Designing a minibinder for a MerR family regulator

How does a small helical protein settle onto a surface that mixes charged and oily side chains? Burying nonpolar groups is favorable, but taking a charge out of water is costly unless it finds a partner. The target here, a MerR family transcriptional regulator from Pseudomonas aeruginosa, poses this problem at a mostly helical site.

Target sequence: MKIGELAKLTGLATSRIRFYEASGLIRSQRKANGYRDYAADTVWILELVTGARGAGFSLEEIARLLPSGDGAWQHGELLEGLRRKVAEIEALQRRLEQNKAQLLVAIER

Starting binder: PSLSLFGIFKGLARQFSGLRKSDLSEAEKAEARRRAGRKLDELERRWVAAMDDEDLDEAERERRAAEIIEETFAKMTVDEIDALLDAFLQ

The two are predicted to dock like this:
Amino acid sequence: MKIGELAKLTGLATSRIRFYEASGLIRSQRKANGYRDYAADTVWILELVTGARGAGFSLEEIARLLPSGDGAWQHGELLEGLRRKVAEIEALQRRLEQNKAQLLVAIER
Amino acid sequence: PSLSLFGIFKGLARQFSGLRKSDLSEAEKAEARRRAGRKLDELERRWVAAMDDEDLDEAERERRAAEIIEETFAKMTVDEIDALLDAFLQ
Repeated sequence: MKIGELAKLTGLATSRIRFYEASGLIRSQRKANGYRDYAADTVWILELVTGARGAGFSLEEIARLLPSGDGAWQHGELLEGLRRKVAEIEALQRRLEQNKAQLLVAIER
Repeated sequence: PSLSLFGIFKGLARQFSGLRKSDLSEAEKAEARRRAGRKLDELERRWVAAMDDEDLDEAERERRAAEIIEETFAKMTVDEIDALLDAFLQ
């Protein structure tokens, strides 16, 4: 599909889609007429990238979840990465609760 | 010169292959990954803004986008560059 159709389906600006392609998170094929063609599963990948960005993943973290060099993308690896991010958030919550408890002890009542 | 970040990462990998694997702890590597991630997220924002700038023609947009990439990587430490290479070229 063309980039305009991909933008409609994903709700992303074409400049952002071009950035994800330039960074190697998605791929296109050039047709003989010079237009870029995106596979249908690119919608899926962009929805996953957008969801991960909304959940607080950096592009570096998302890139680590994607298979590089092999070209294969696996949903299980992204899901495992999202689970790791949840665990990081839970660990931060525990540290904040511990810090709060320490401050309450330090306060003379 | 390639406008692709992926092509730039491959070029950086060749330049930094002799600088090598760091003796950093896992905690220090994780910190470098976080710093690199923040700089890459800022790169995305600036790159997208330049490509959307209606006051520029297409050639100016591309020149500005390339400048933003160069500026971003010029500010990175070796450990931050290594973190990006590990993420994108594994």

Every effect on binding described here comes from a computed assessment of the interface, and neither the structures nor the outcomes are measured. All changes are to the binder, and each trial is compared with the running best, initially the starting design.

Q: Trial 1 makes F6I and W47F. F6 shares a backbone hydrogen bond with target A22, and W47 lies against target R18 and F19. How do smaller side chains fare?

A: Predicted binding is improved, and both changes are kept. I6 meets target G24, F47 adds target A22 to the old contacts, and binder M51 reaches target S15. A smaller ring may sit more snugly, though either change could be responsible.

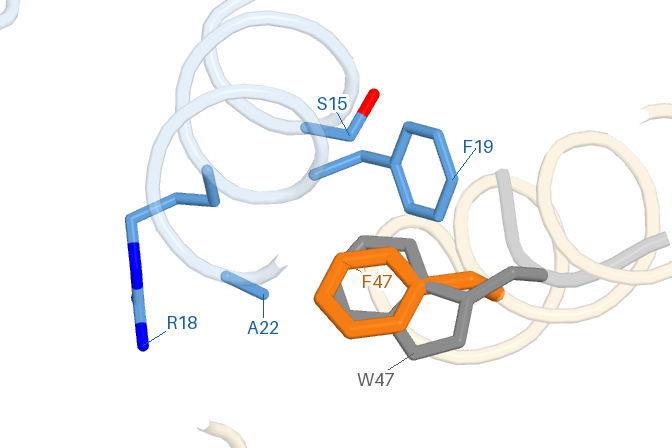
W47F beside target S15, R18, F19 and A22, with the old side chain gray, the new one orange and target residues blue. These views use one predicted model apiece and draw its polar contacts as dashes; the text follows the consensus of the predictions, so the two can differ.

Q: Trial 2 makes P1G, L5M and K21F. L5 touches target A22 and S23, while the two loop residues have no steady contact. What follows?

A: The design is predicted to bind better and becomes the running best. M5 retains a backbone hydrogen bond to target A22 and also touches target F19. Methionine's flexible reach may help, as may the loop changes indirectly.

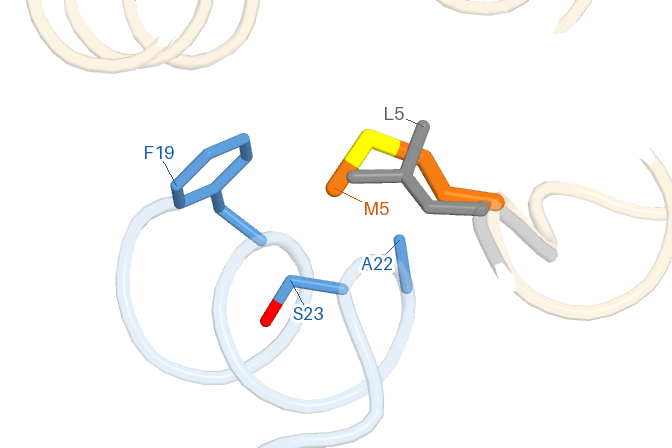
L5M beside target F19, A22 and S23.

Q: Trial 3 makes E44R and F47Y. E44 forms salt bridges with target R16 and R53 and a hydrogen bond with target Y20. F47 covers target R18, F19 and A22. What is the effect?

A: The variant is far less likely to bind, by the model, and cannot be placed reliably. A positive charge facing arginines is probably repelled, although the tyrosine may contribute.

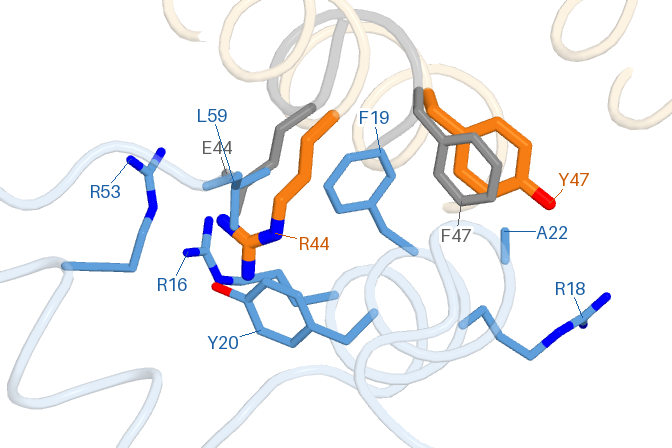
E44R and F47Y laid onto the earlier pose, near target R16, R18, F19 and R53.

Q: Trial 4 makes E44Q, E58Q and A83S. E44 pairs with target R16 and R53, E58 pairs with target R18, and A83 grazes target E60. How do amides compare with acids?

A: Predicted binding is greatly reduced, with no dependable pose. Glutamine keeps roughly the shape of glutamate, so this trial and the previous one suggest that the negative charge matters.

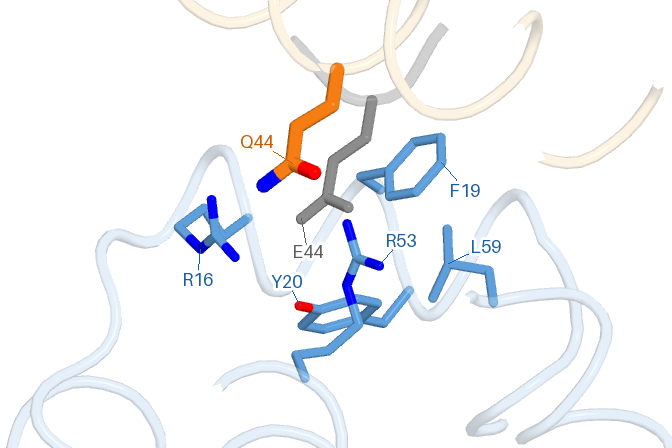
E44Q laid onto the earlier pose, near target R16, Y20 and R53.

Q: Trial 5 makes L40I, L43V and F88W. L40 rests on target L59, L43 on target F19, and F88 on target S23 and A63. What does reshaping them do?

A: It is expected to reduce affinity sharply. W88 hydrogen-bonds to the backbone of target S23, but V43 scarcely reaches target F19. Binder D41 and E44 lose their links to target R53 and Y20, respectively, so altered packing may displace the polar contacts.

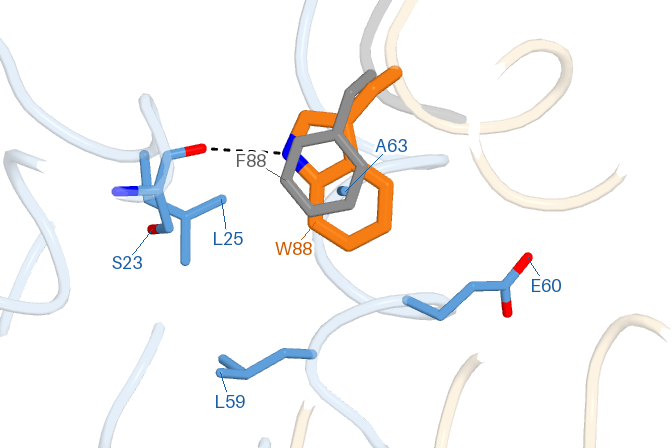
F88W beside target S23, L59, E60 and A63.

Q: Trial 6 makes L40W and F47W, where L40 touches target L59 and F47 touches target R18, F19 and A22. How do two tryptophans fare?

A: They are far inferior by the score, and no convincing complex emerges. Crowding is plausible, perhaps at position 40, since the starting design accommodates W47.

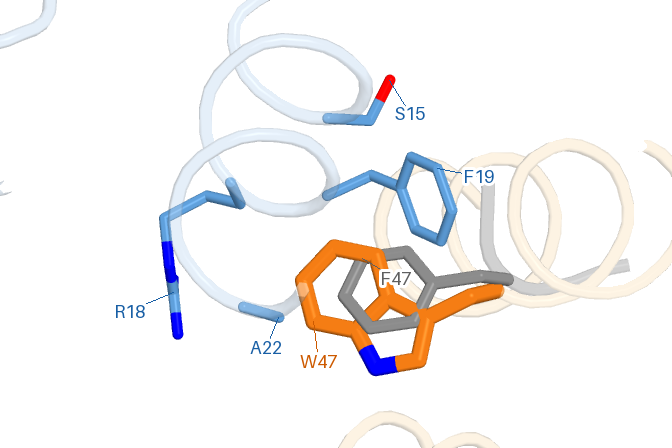
F47W laid onto the earlier pose, near target R18, F19 and A22.

Q: Trial 7 makes D41W, D52N and A83R. D41 pairs with target R53, D52 hydrogen-bonds to target S15, and A83 brushes target E60. Better or worse?

A: The design is predicted to bind much worse, and its placement is uncertain. Removing two acids while adding a base probably suits this arginine-rich site poorly, and tryptophan's bulk may add to the cost.

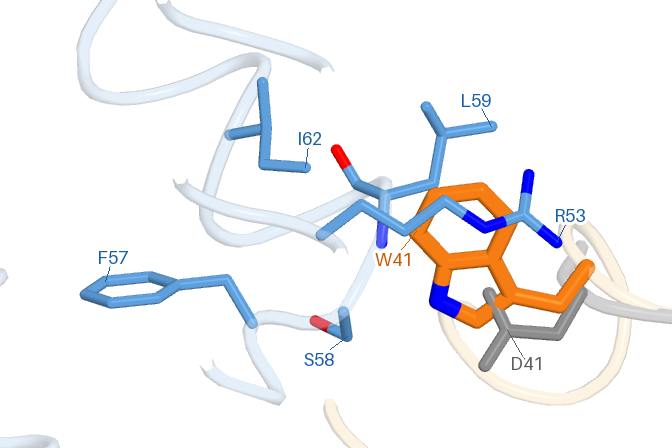
D41W beside target R53, S58 and L59.

Q: Trial 8 makes M5N, L40K and E62D. M5 lies on target F19, A22 and S23, L40 meets target L59, and E62 pairs with target R18. What happens?

A: Predicted binding falls steeply, leaving no trustworthy pose. Polar replacements may cover nonpolar surface badly, and the shorter acid may struggle to reach its partner.

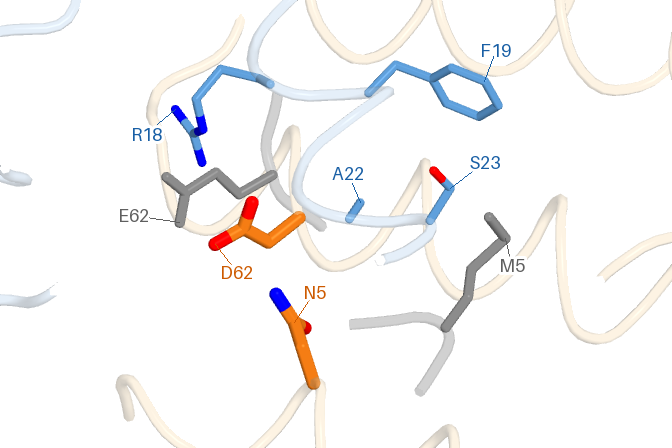
M5N and E62D laid onto the earlier pose, near target R18, F19, A22 and S23.

Q: Trial 9 makes R33K, F47Y and E54D. R33 touches target E60 near the like-charged target R64, F47 covers target R18, F19 and A22, and E54 has no steady partner. How do these conservative changes fare?

A: By the model, the variant is much less likely to bind. K33 trades target E60 for contact with target R64, and Y47 loses target A22. These shifts may outweigh a new salt bridge from binder D86 to target R64.

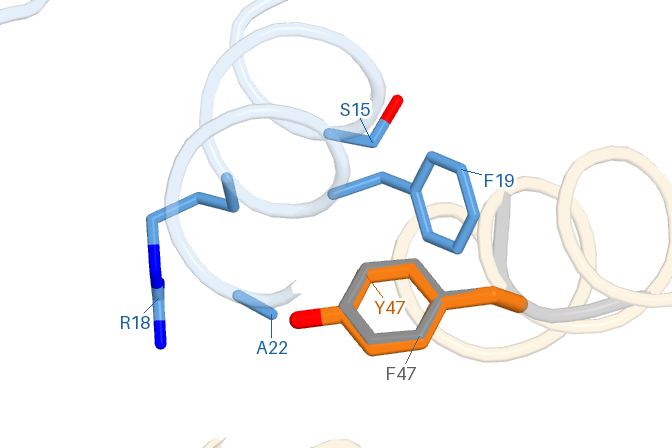
F47Y beside target S15, R18, F19 and A22.

Q: Trial 10 makes R33K and F47Q, replacing the arginine on target E60 and the ring on target R18, F19 and A22. What results?

A: The pair is expected to reduce affinity greatly, and the binder finds no reliable position. Glutamine probably cannot replace the ring's flat nonpolar face, but R33K is common to both this setback and the last.

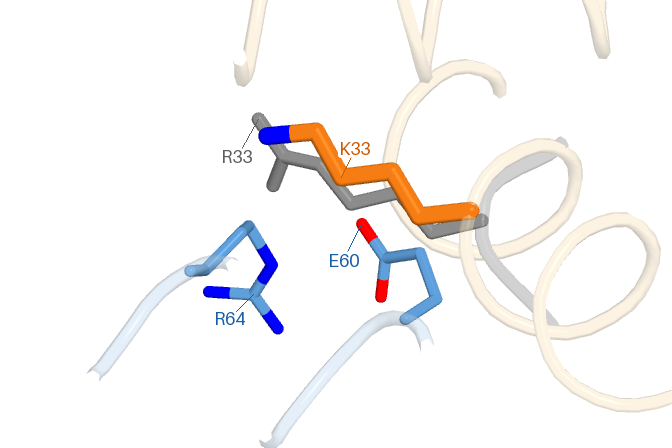
R33K laid onto the earlier pose, near target E60 and R64.

Q: Trial 11 makes L43W, F47Y and F88V. L43 and F47 share target F19, while F88 touches target S23 and A63. What does redistributing the bulk do?

A: The result is far inferior by the score. W43 reaches target S23, Y47 keeps the ring's contacts, and V88 only skims target A63. The binder shifts and its M5 loses the backbone bond to target A22, perhaps because the surfaces no longer match.

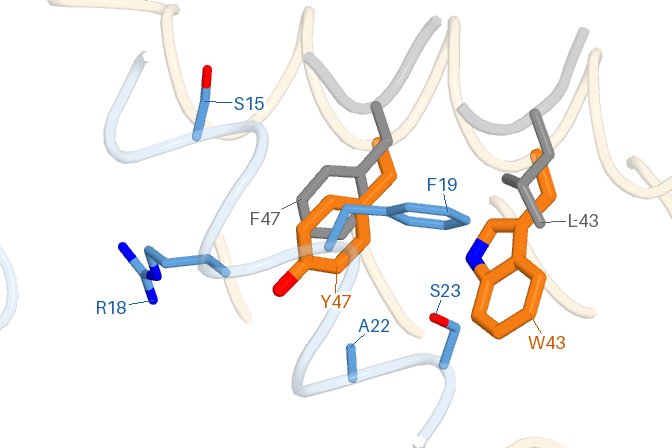
F47Y and L43W beside target R18, F19, A22 and S23.

Q: Trial 12 makes S4N, L84V and F88L. S4 grazes target A22, L84 meets target E60, and F88 meets target S23 and A63. Which way does it go?

A: Predicted binding is much reduced. V84 loses contact and L88 retains only target A63. Despite new contacts elsewhere, the smaller side chains may leave the binder's fourth helix loosely seated.

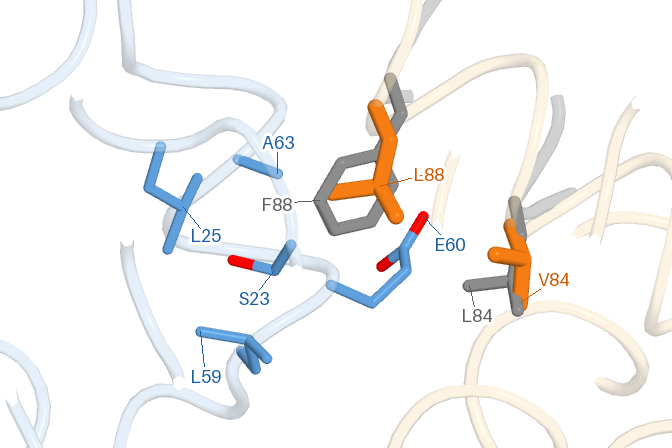
F88L and L84V beside target S23, E60 and A63.

Q: Trial 13 makes M5Y and G37T. M5 covers target F19, A22 and S23, and G37 lightly touches target S58 and E60. How do larger residues fare?

A: The design is predicted to bind far worse. Both positions keep their contacts, but binder L40, D41 and E44 lose target L59, R53 and Y20, respectively. Added bulk at either position may nudge the binder's second helix away.

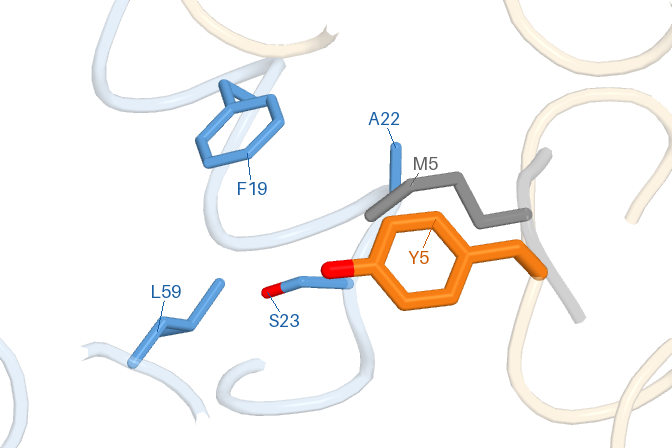
M5Y beside target F19, A22, S23 and L59.

Q: Trial 14 makes F9S, R33Y and F47Y. F9 brushes target S23, R33 touches target E60, and F47 covers target R18, F19 and A22. What is the outcome?

A: Expected affinity drops sharply. Y33 touches target E60 and R64 and Y47 keeps the ring's partners, while S9 and binder L84 lose target contact. These modest differences do not explain so large a drop.

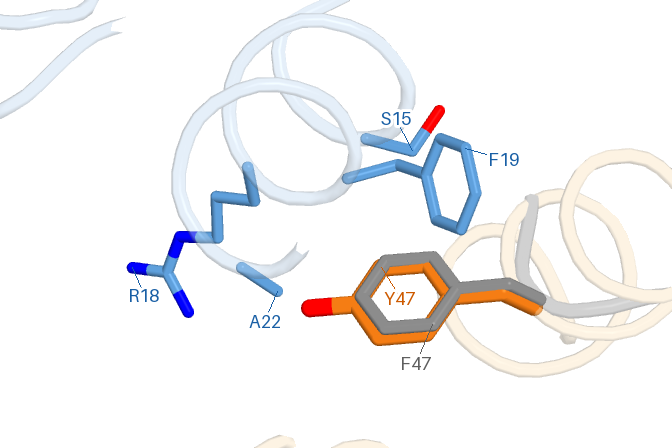
F47Y beside target S15, R18, F19 and A22.

Q: Trial 15 makes F9L, D82L and Q90S. F9 grazes target S23, D82 has no steady contact, and Q90 hydrogen-bonds to the backbone of target A63. What follows?

A: The changes are expected to enhance affinity, and all three join the running best. L9 and L82 make no steady contact, and S90 just brushes target S68. The benefit may be indirect: binder R33 gains a salt bridge with target E60, which binder L40 now also touches, although binder M5 and F88 lose some packing.

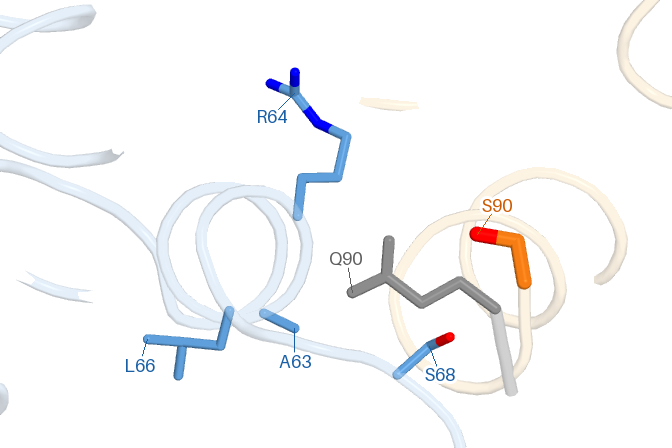
Q90S beside target A63, R64 and S68.

Q: Trial 16 makes L40Y and L89F. L40 rests on target L59 and E60, while L89 has no steady partner. What do added rings do?

A: They leave the design far inferior by the score. Y40 touches target F19, S23 and L59, and F89 reaches target S23, but binder I6 and L84 lose target G24 and E60. The rings may gain contact at their neighbors' expense.

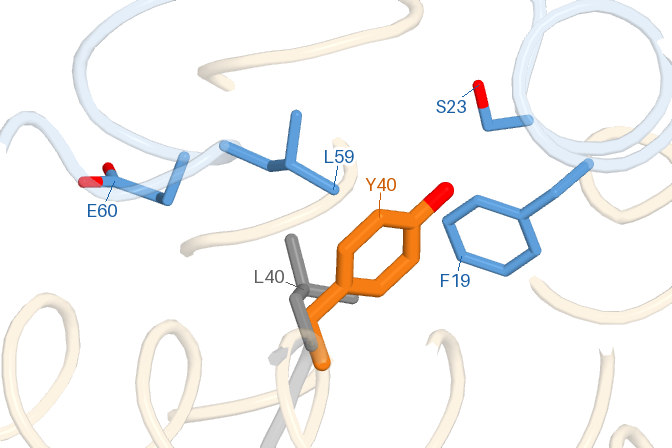
L40Y beside target F19, S23, L59 and E60.

Q: Trial 17 restores three starting residues with I6F, F47W and S90Q. I6 touches target S23 and G24, F47 covers target R18, F19 and A22, and S90 skims target S68. Better or worse?

A: Predicted binding is reduced. F6 regains its backbone bond to target A22, but W47 misses that residue and binder M51 loses target S15 and R18. As in trial 1, the smaller ring may let M51 settle, though its effect is not isolated.

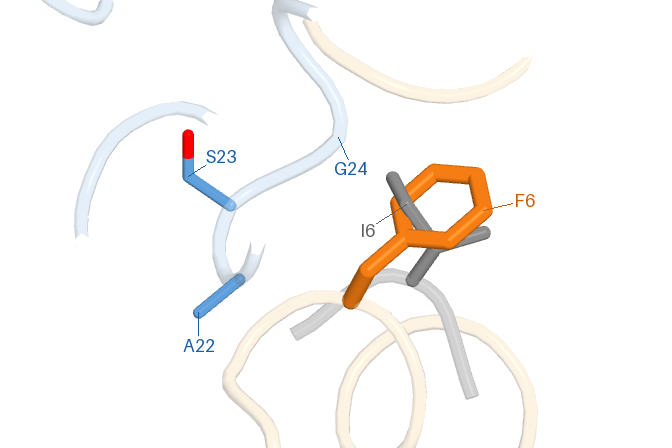
I6F beside target A22, S23 and G24.

The best design overall comes from trial 15. It carries P1G, L5M, F6I, F9L, K21F, W47F, D82L and Q90S, and is predicted to bind far better than the start, with a confidently modelled interface.

Final binder: GSLSMIGILKGLARQFSGLRFSDLSEAEKAEARRRAGRKLDELERRFVAAMDDEDLDEAERERRAAEIIEETFAKMTVDEILALLDAFLS

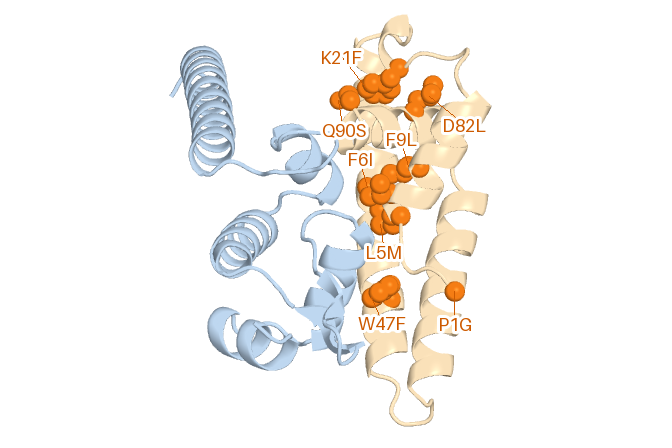
The final complex, with the target pale blue, the binder pale orange and side chains that differ from the start as orange spheres.

Because every trial combines changes, preferences at single positions remain inferences. The predictions favor acids facing the target's arginines: binder E44 against target R16 and R53, binder D41 against target R53, and binder E58 and E62 against target R18. Binder R33 supplies the opposite charge for target E60.

Among these charges, the predictions favor nonpolar side chains of closely matched size. On the binder's second helix, that means leucine at 40 for target L59, and leucine at 43 and phenylalanine at 47 around target F19. Binder M5 and I6 cover target A22 to G24, while binder L84 and F88 meet target E60 and A63.

The changes to avoid, by the model, are neutralizing or reversing the interface acids, putting a large ring or a charge at binder position 40, replacing F47 with something larger or more polar, and resizing L43 or F88. A new contact appears to be worth little if it unseats those around it.